# Substitutions in an antibody Fv against an acyl-CoA thioester hydrolase

The surface covered by this antibody Fv, on an acyl-CoA thioester hydrolase from Actinomycetes, consists of neighbouring strands, a lysine-bearing turn, and a loop running into the C-terminal helix. All structures and binding outcomes here are computed, and none has been checked by experiment.

Target sequence: MTTVYEFTPRYLEVDMQGVMFNGWYLTYVDEAMTHFIDTRGVPYSRWQELGVDVQLAHADLDWKAGIGFGDRVQVPVRTTRIGTKSFTLEFEFRRGEDVACAVSVVYVVVSADGSGSTAIPPEIAAAIG

Starting design: VH: QVQLVQSGAEVKKPGASVKVSCKAFGYTFTEYYMHWVRQAPGQGLEWVGWILPEYGMTNYAQKFQGRVTMTRDTSISTAYMELSRLRSDDTAVYYCARDTGKNGTMGIWGQGTMVTVSS VL: DIQMTQSPSSVSASVGDRVTIACRASESVFNDLNWYQQRPGKAPQLLIYAASNLASGVPSRFSGSGSGTDFTLTINSLQPEDFATYYCQQDLESPVTFGGGTKLEIK

The two are predicted to dock like this:
Amino acid sequence: MTTVYEFTPRYLEVDMQGVMFNGWYLTYVDEAMTHFIDTRGVPYSRWQELGVDVQLAHADLDWKAGIGFGDRVQVPVRTTRIGTKSFTLEFEFRRGEDVACAVSVVYVVVSADGSGSTAIPPEIAAAIG
Amino acid sequence: QVQLVQSGAEVKKPGASVKVSCKAFGYTFTEYYMHWVRQAPGQGLEWVGWILPEYGMTNYAQKFQGRVTMTRDTSISTAYMELSRLRSDDTAVYYCARDTGKNGTMGIWGQGTMVTVSS
Amino acid sequence: DIQMTQSPSSVSASVGDRVTIACRASESVFNDLNWYQQRPGKAPQLLIYAASNLASGVPSRFSGSGSGTDFTLTINSLQPEDFATYYCQQDLESPVTFGGGTKLEIK
Repeated sequence: MTTVYEFTPRYLEVDMQGVMFNGWYLTYVDEAMTHFIDTRGVPYSRWQELGVDVQLAHADLDWKAGIGFGDRVQVPVRTTRIGTKSFTLEFEFRRGEDVACAVSVVYVVVSADGSGSTAIPPEIAAAIG
Repeated sequence: QVQLVQSGAEVKKPGASVKVSCKAFGYTFTEYYMHWVRQAPGQGLEWVGWILPEYGMTNYAQKFQGRVTMTRDTSISTAYMELSRLRSDDTAVYYCARDTGKNGTMGIWGQGTMVTVSS
Repeated sequence: DIQMTQSPSSVSASVGDRVTIACRASESVFNDLNWYQQRPGKAPQLLIYAASNLASGVPSRFSGSGSGTDFTLTINSLQPEDFATYYCQQDLESPVTFGGGTKLEIK
């Protein structure tokens, strides 16, 4: 099941050249990730119940085109890798069929008690896989 | 008390398949990842993949994709690894290994199953 | 895939010696690095987890250190039972990968 997050850039997010400033892409990635786990039935509150949290370990952004004020942006999200303690999500910022930015993020699962990284809980691994 | 007991040694011809079993004792089988690791004679350790017993979800190393199938029977707390289209370089000891809990490390190992592929 | 490189591939040492084994990851694994001991004809046994934590029942002469890409296993005052092969292994990402091993031999 493909999960798609949608947004339209707000006025303050667009720079003087009429395009969304590069820093806002990661903010929208975080919102798209939140929507992804919600849609998959493992919202952040469920991660907390299971005693885990998640941290970004690496992000790779490939800007291909600008996104302007008033653009309707769709962000399909998919899982491309599930490891033992980490997983990778890919995000495509799309204007219609055109990919404006391709993003790949590696997430690491950590124990909520601060003891370090831990295995992805089986329920979560199944939901995002 | 936690223990993994594997099926006995197998001798197979090239092109055949082998199915190794790993029976779990002393813990709730469905709560932990089960890994499979192999070791060819005189060689290092090579990860084959894992299974999540409750869900049947699997993850295989790319070199085994298409030839390996991991399954389980939760009613008898047993994991299985089947490797098809065997060739001589599949000769190895095959281990099952359970994670140690929150850290996901392979701390509990089966005794190993020798699979010999020869004509 | 994250490649794990161990050095040396073998080492000769005497009972009582201090031995150091190195492991390098091709990219950061944070502290998700484990060490295993394998005696001839036996299954591997977990020795060190999360870079520096001794597994249950492991003697204090073993220690692990490092983070990111560079890791070290140290054995102080070698004992006869320590002559084995040692493997590092990352478990951050799939595929799980092992180092090539270090065989510790009696001199």

Numbering is sequential along each chain and follows no antibody scheme. Binder residues are marked heavy-chain or light-chain. Each mutant is built on, and compared with, the best design so far, called the incumbent.

## The CDR3 loops at the turn and strands

The first mutant carries heavy-chain T105S, at a CDR-H3 threonine with no steady target contact. The substitution lowers predicted affinity. The Fv can no longer be placed confidently, which the contacts do not explain; the threonine's methyl group may support the loop's shape.

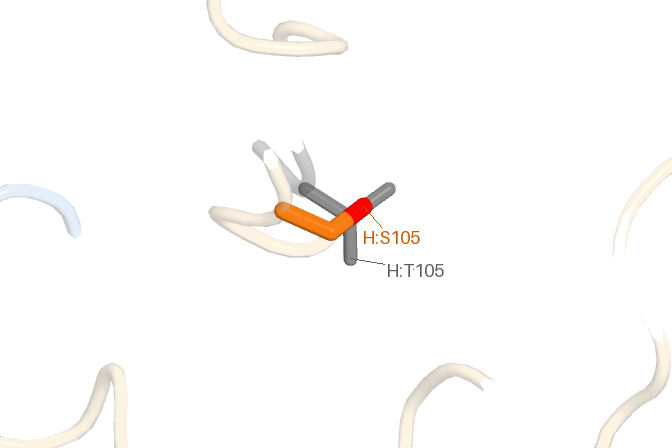
Heavy-chain T105S, with the old side chain gray and the new one orange; target residues, blue in other close-ups, are too distant to be drawn. Only one of the repeated predictions is pictured each time, with dashes for its possible hydrogen bonds; the text follows the consensus of the predictions, so the two can differ.

The next mutant combines heavy-chain G104W with light-chain L92Q and E93N. The glycine grazes target Thr84, Lys85 and Ala119. The leucine rests on target Val108 and hydrogen-bonds through its backbone to Lys85 and Ser86, while the glutamate makes only glancing contact. Of mutant and incumbent, the better predicted binder is the incumbent. No reliable pose emerges. Crowding by tryptophan or loss of the nonpolar leucine could be responsible.

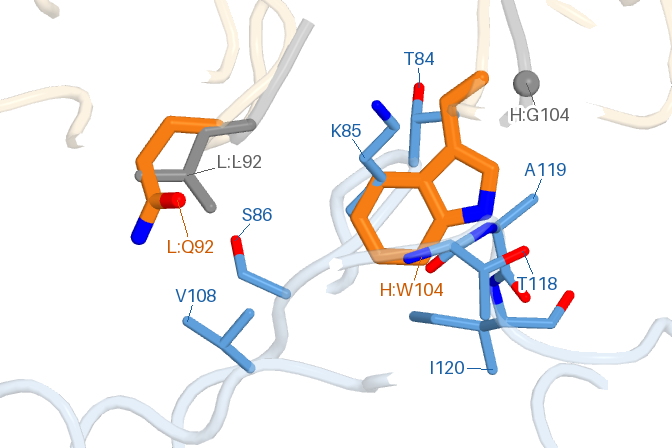
Light-chain L92Q and heavy-chain G104W, laid onto the incumbent's pose, with target Thr84, Lys85, Ser86, Val108 and Ala119.

Light-chain E93F alone replaces that glutamate, which skims target Arg81, Gly83, Ser86 and Val106. In the model, it appears to boost binding greatly, and the mutant becomes the incumbent. The phenylalanine lies against target Ser86 and Val106. Covering this uncharged patch with a ring probably outweighs the losses at target Lys85, which no longer packs with light-chain Asp32 or shares a backbone hydrogen bond with light-chain Leu92.

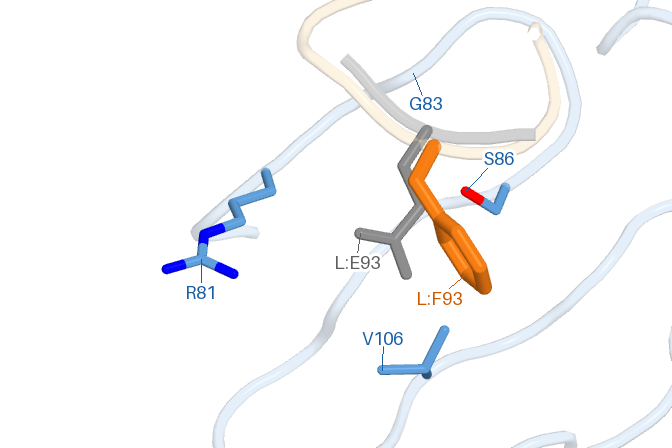
Light-chain E93F with target Arg81, Gly83, Ser86 and Val106.

Heavy-chain N59M, G101F and G104Q replace an asparagine hydrogen-bonded to the backbone of target Ile82 and two glycines near Ala119. With these in place, predicted binding is weaker than the incumbent's. The methionine meets target Ile82, the phenylalanine covers Ala119 and Pro121, and the glutamine touches Thr118 and hydrogen-bonds to Lys85 and Ser117. These additions may not repay the lost Ile82 bond, the glycines' flexibility, or the backbone bond from heavy-chain Asn103 to target Lys85, which also disappears.

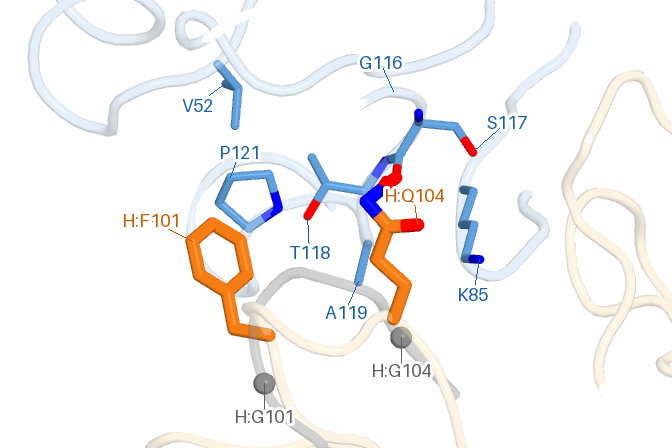
Heavy-chain G104Q and G101F with target Lys85, Ser117, Thr118, Ala119 and Pro121.

## CDR-H2 and the residues flanking the turn

Heavy-chain L52W and N103T come with light-chain V96T. The leucine sits on target Pro122, the asparagine's backbone bonds to Lys85, and the valine brushes Thr84. The combination is a large loss for predicted binding. Its placement is uncertain; tryptophan may be too bulky beside the helix, although no substitution is isolated.

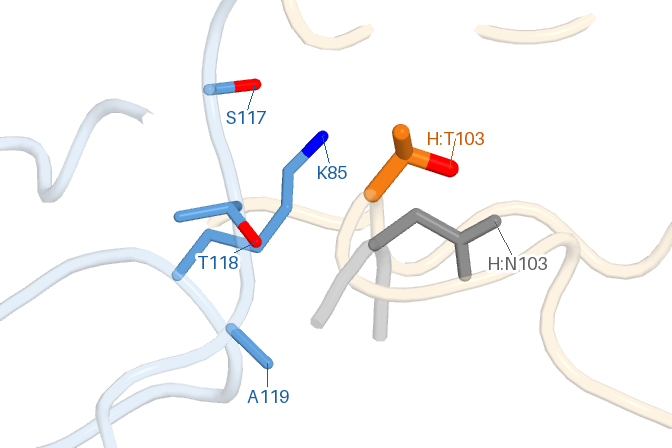
Heavy-chain N103T with target Lys85, Ser117, Thr118 and Ala119.

Light-chain F30R and S94D replace a phenylalanine resting on target Ala57 and a serine grazing Ile82 and Gly83. Together they raise predicted affinity, and both are carried forward. The arginine hydrogen-bonds to target Gln55. The aspartate lies against target Gly83, hydrogen-bonds to Thr84, and bonds through its backbone to Arg81. Satisfying these exposed polar groups plausibly explains the gain, which cannot be assigned to either substitution alone.

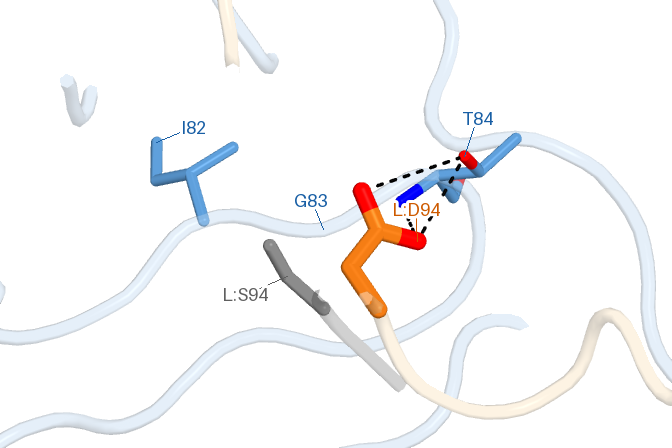
Light-chain S94D with target Ile82, Gly83 and Thr84.

Heavy-chain L52F and N103T, with light-chain D94H, alter the leucine on target Pro122, the asparagine bonded to Lys85, and the new aspartate at the turn. The mutant is predicted to engage the target far less strongly than the incumbent. It yields no dependable pose. Removing the aspartate may contribute, but an aromatic residue at heavy-chain position 52 and heavy-chain N103T also occur in the previous large loss, making both suspects.

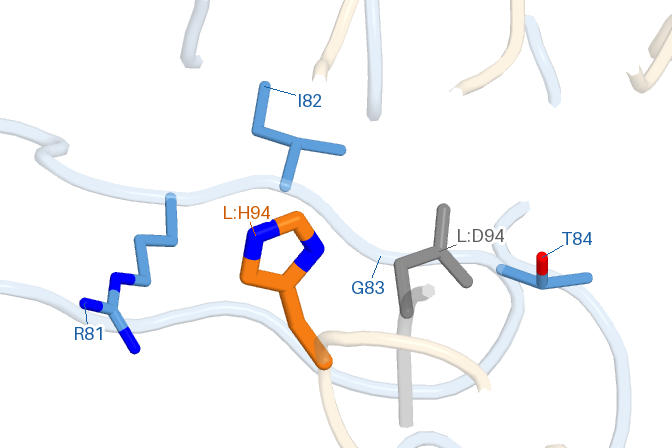
Light-chain D94H with target Arg81, Ile82, Gly83 and Thr84.

Heavy-chain G101D and light-chain V29I and V96D all change residues without steady target contact in the incumbent. The better predicted binder of the two designs is the mutant, which becomes the incumbent. Of the new residues, only light-chain Asp96 reaches the target, brushing Thr84. Light-chain Asp94 trades its bonds to target Thr84 for a salt bridge with Arg81, light-chain Phe93 exchanges target Ser86 for Ala57, and heavy-chain Met57 gains target Ala126. The benefit therefore seems indirect, perhaps from a small resettling of the interface.

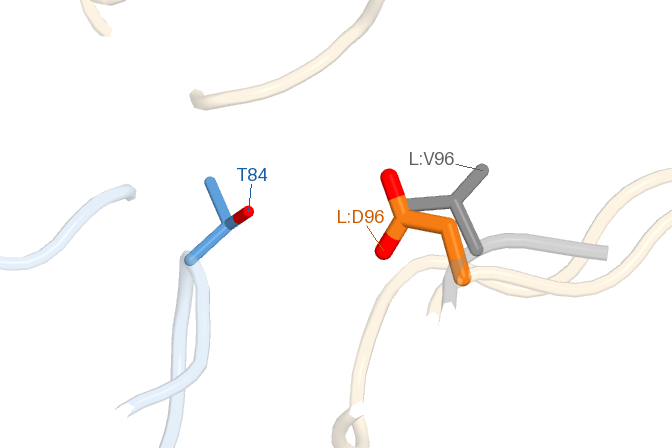
Light-chain V96D with target Thr84.

## The C-terminal helix

Heavy-chain L52I changes the branching of the side chain on target Pro122. It appears neutral for predicted binding and is not kept. Isoleucine preserves the contact, and heavy-chain Tyr33 also reaches the proline, suggesting that either aliphatic shape fits.

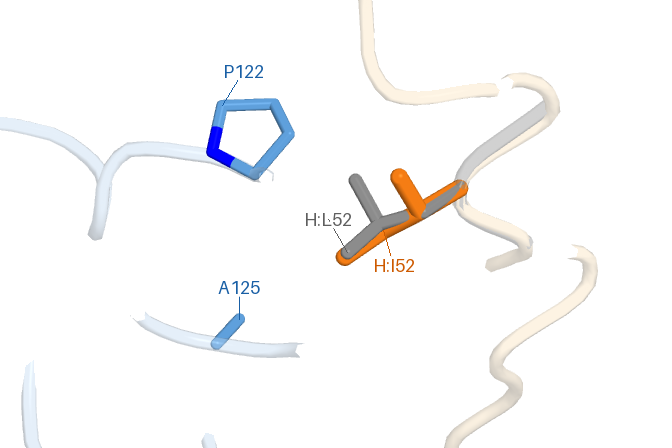
Heavy-chain L52I with target Pro122 and Ala125.

Heavy-chain M57Q, D99A and G104A replace a methionine spanning target Ile82, Ala125 and Ala126, an aspartate grazing Ala119, and the glycine beside the turn. With them, modelled binding is weaker than the incumbent's. The glutamine hydrogen-bonds to the backbone of target Ala125 and Ala126. Heavy-chain Ala99 has no steady contact, while heavy-chain Ala104 presses against target Lys85 and Ala119. Losing the methionine's packing or the aspartate's charge could be the cost.

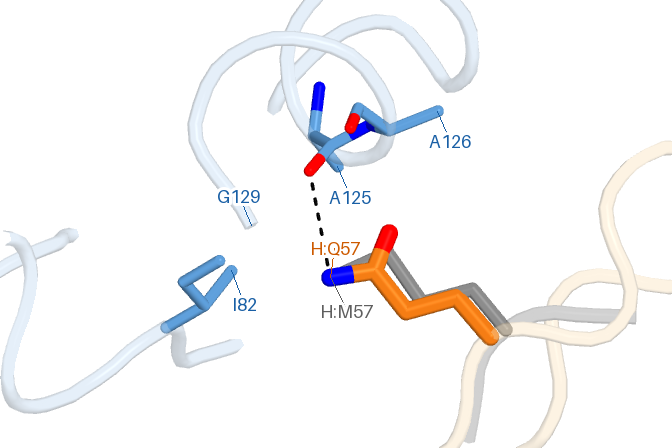
Heavy-chain M57Q with target Ile82, Ala125, Ala126 and Gly129.

Heavy-chain M57Q and D99A next change the same methionine and aspartate while leaving the glycine intact. This mutant is also expected to engage the target less strongly than the incumbent. The glutamine makes the same backbone bonds and the alanine again lacks steady contact, so a loss does not require heavy-chain G104A.

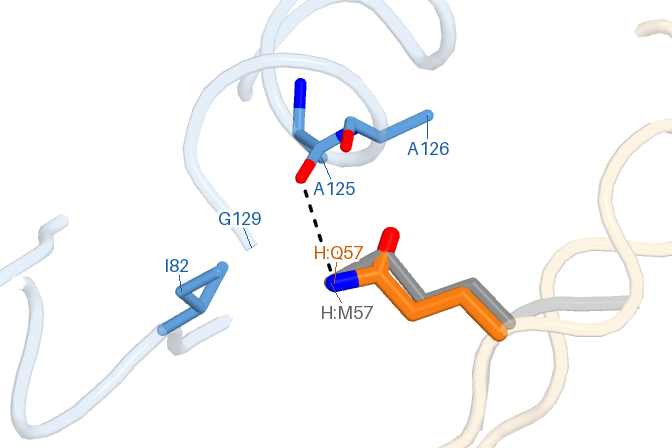
Heavy-chain M57Q beside target Ile82, Ala125, Ala126 and Gly129.

Heavy-chain L52Y puts an aromatic ring in place of the leucine on target Pro122. It amounts to a loss for predicted binding. Tyrosine still meets the proline, but heavy-chain Met57 leaves target Ile82. A ring may crowd its neighbours here, consistent with the earlier tryptophan and phenylalanine mutants and the tolerance of isoleucine.

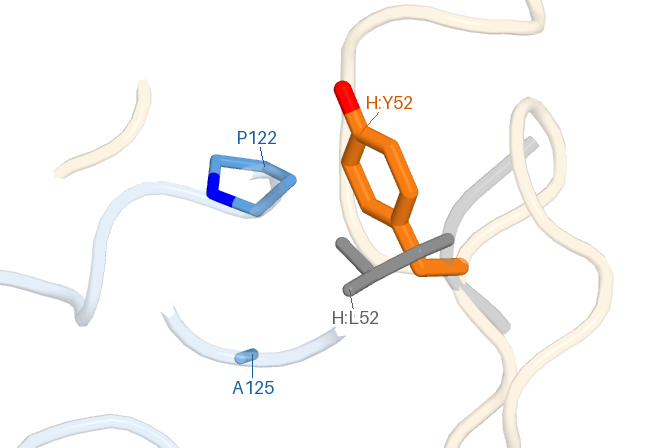
Heavy-chain L52Y with target Pro122 and Ala125.

## The loop before the helix and the interface rim

Heavy-chain Y33D comes with light-chain D32L. The tyrosine lies on target Ala119 and hydrogen-bonds to the Ile120 backbone; the aspartate forms a salt bridge with target Lys85 and a hydrogen bond to Ser117. The pair sharply lowers predicted affinity. The complex cannot be modelled confidently. Aspartate is probably too short to replace tyrosine, and leucine cannot pair with lysine's charge, but their separate costs are unknown.

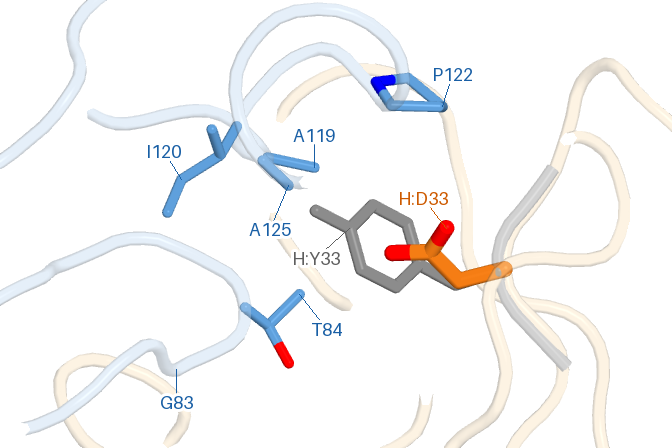
Heavy-chain Y33D, laid onto the incumbent's pose, with target Thr84, Ala119, Ile120 and Pro122.

Heavy-chain L52I and T100D change the leucine on target Pro122 and a threonine without steady contact. Between mutant and incumbent, neither is the better predicted binder, so the incumbent stays. Isoleucine holds the proline, joined by heavy-chain Tyr33, while heavy-chain Met57 loses target Ala126. The aspartate finds no target partner, which probably explains its apparent lack of effect.

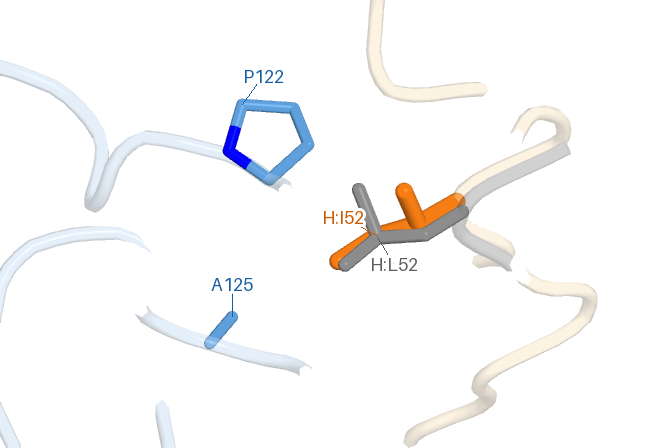
Heavy-chain L52I beside target Pro122 and Ala125.

Heavy-chain N103D adds a charge to a residue that now only skims target Lys85, Thr118 and Ala119. It appears neutral for modelled binding and is not kept. Aspartate makes the same light contacts, probably because it matches asparagine's shape, and forms no salt bridge with the lysine.

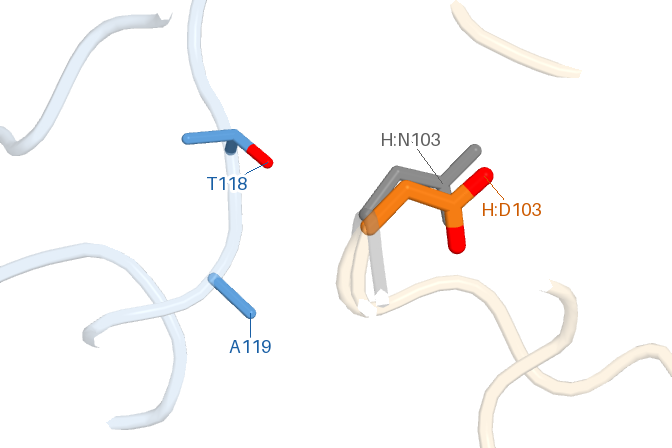
Heavy-chain N103D with target Thr118 and Ala119.

Heavy-chain Y32H, L52I and M57Q change a tyrosine without steady contact, along with the leucine and methionine on the helix. With these in place, predicted binding is about the same, and the incumbent stays. The histidine has no steady contact, isoleucine retains target Pro122, and glutamine adds packing against Ala125 to its backbone bonds. Heavy-chain Asn103 and light-chain Asp96 gain hydrogen bonds to target Lys85 and Thr84, respectively. Glutamine is thus tolerable here, which points to heavy-chain D99A in the earlier losses, unless the accompanying substitutions compensate.

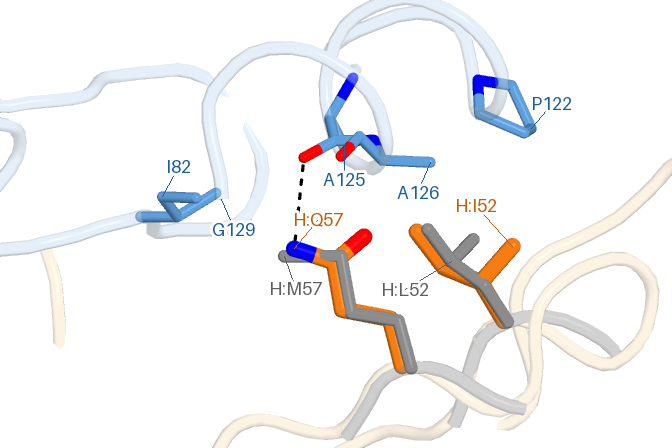
Heavy-chain M57Q and L52I with target Ile82, Pro122, Ala125 and Ala126.

Heavy-chain E31D shortens a glutamate that just reaches target Pro122. The mutant is predicted to engage the target about as strongly as the incumbent and is not kept. Heavy-chain Asn103 regains its backbone bond to target Lys85. The aspartate retains the charge and the glancing contact, so its length probably matters little.

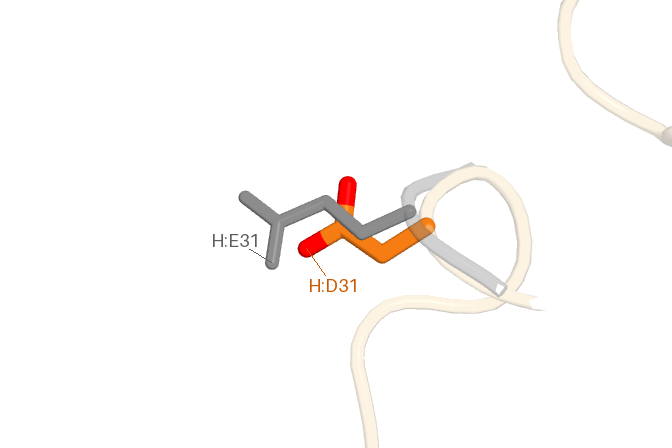
Heavy-chain E31D, with no target residue near enough to be drawn.

## The interface as a whole

The best design carries heavy-chain G101D and light-chain V29I, F30R, E93F, S94D and V96D. Its interface is modelled confidently, and it is predicted to bind far better than the starting design.

Final design: VH: QVQLVQSGAEVKKPGASVKVSCKAFGYTFTEYYMHWVRQAPGQGLEWVGWILPEYGMTNYAQKFQGRVTMTRDTSISTAYMELSRLRSDDTAVYYCARDTDKNGTMGIWGQGTMVTVSS VL: DIQMTQSPSSVSASVGDRVTIACRASESIRNDLNWYQQRPGKAPQLLIYAASNLASGVPSRFSGSGSGTDFTLTINSLQPEDFATYYCQQDLFDPDTFGGGTKLEIK

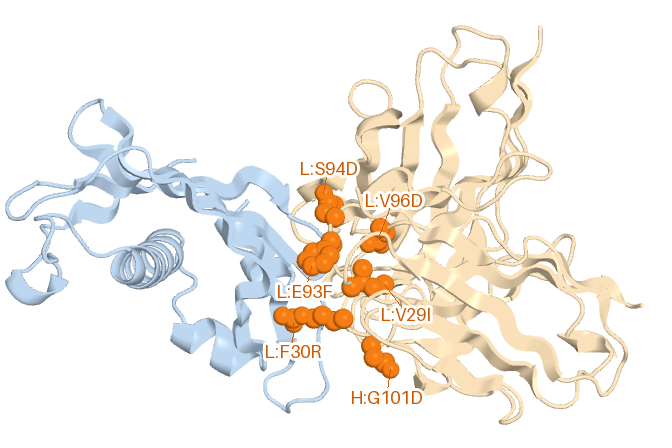
The final complex, with the target pale blue, the binder pale orange, and side chains that differ from the start as orange spheres.

On the strands, the predictions favor nonpolar cover: above all an aromatic ring at light-chain position 93 over target Ala57 and Val106, beside light-chain Leu92 on target Val108. Around the turn they favor acidic side chains, with light-chain Asp32 and Asp91 pairing with target Lys85, and light-chain Asp1 and Asp94 with target Arg81. A long polar residue, light-chain Arg30, reaches target Gln55.

Toward the helix, the favored arrangement has heavy-chain Tyr33 bonded to the backbone of target Ile120, leucine or isoleucine at heavy-chain position 52, and a flexible residue such as methionine at heavy-chain position 57. Heavy-chain Asn59 bonds to target Ile82, while heavy-chain Trp50 and Tyr55, never varied, lay aromatic surfaces on the turn and helix.

The predictions argue against rings at heavy-chain position 52 and against trimming heavy-chain Thr105 to serine. Less directly, because the evidence comes from combined substitutions, they disfavor enlarging heavy-chain Gly104, placing threonine at heavy-chain position 103, or removing heavy-chain Tyr33, heavy-chain Asp99 or light-chain Asp32.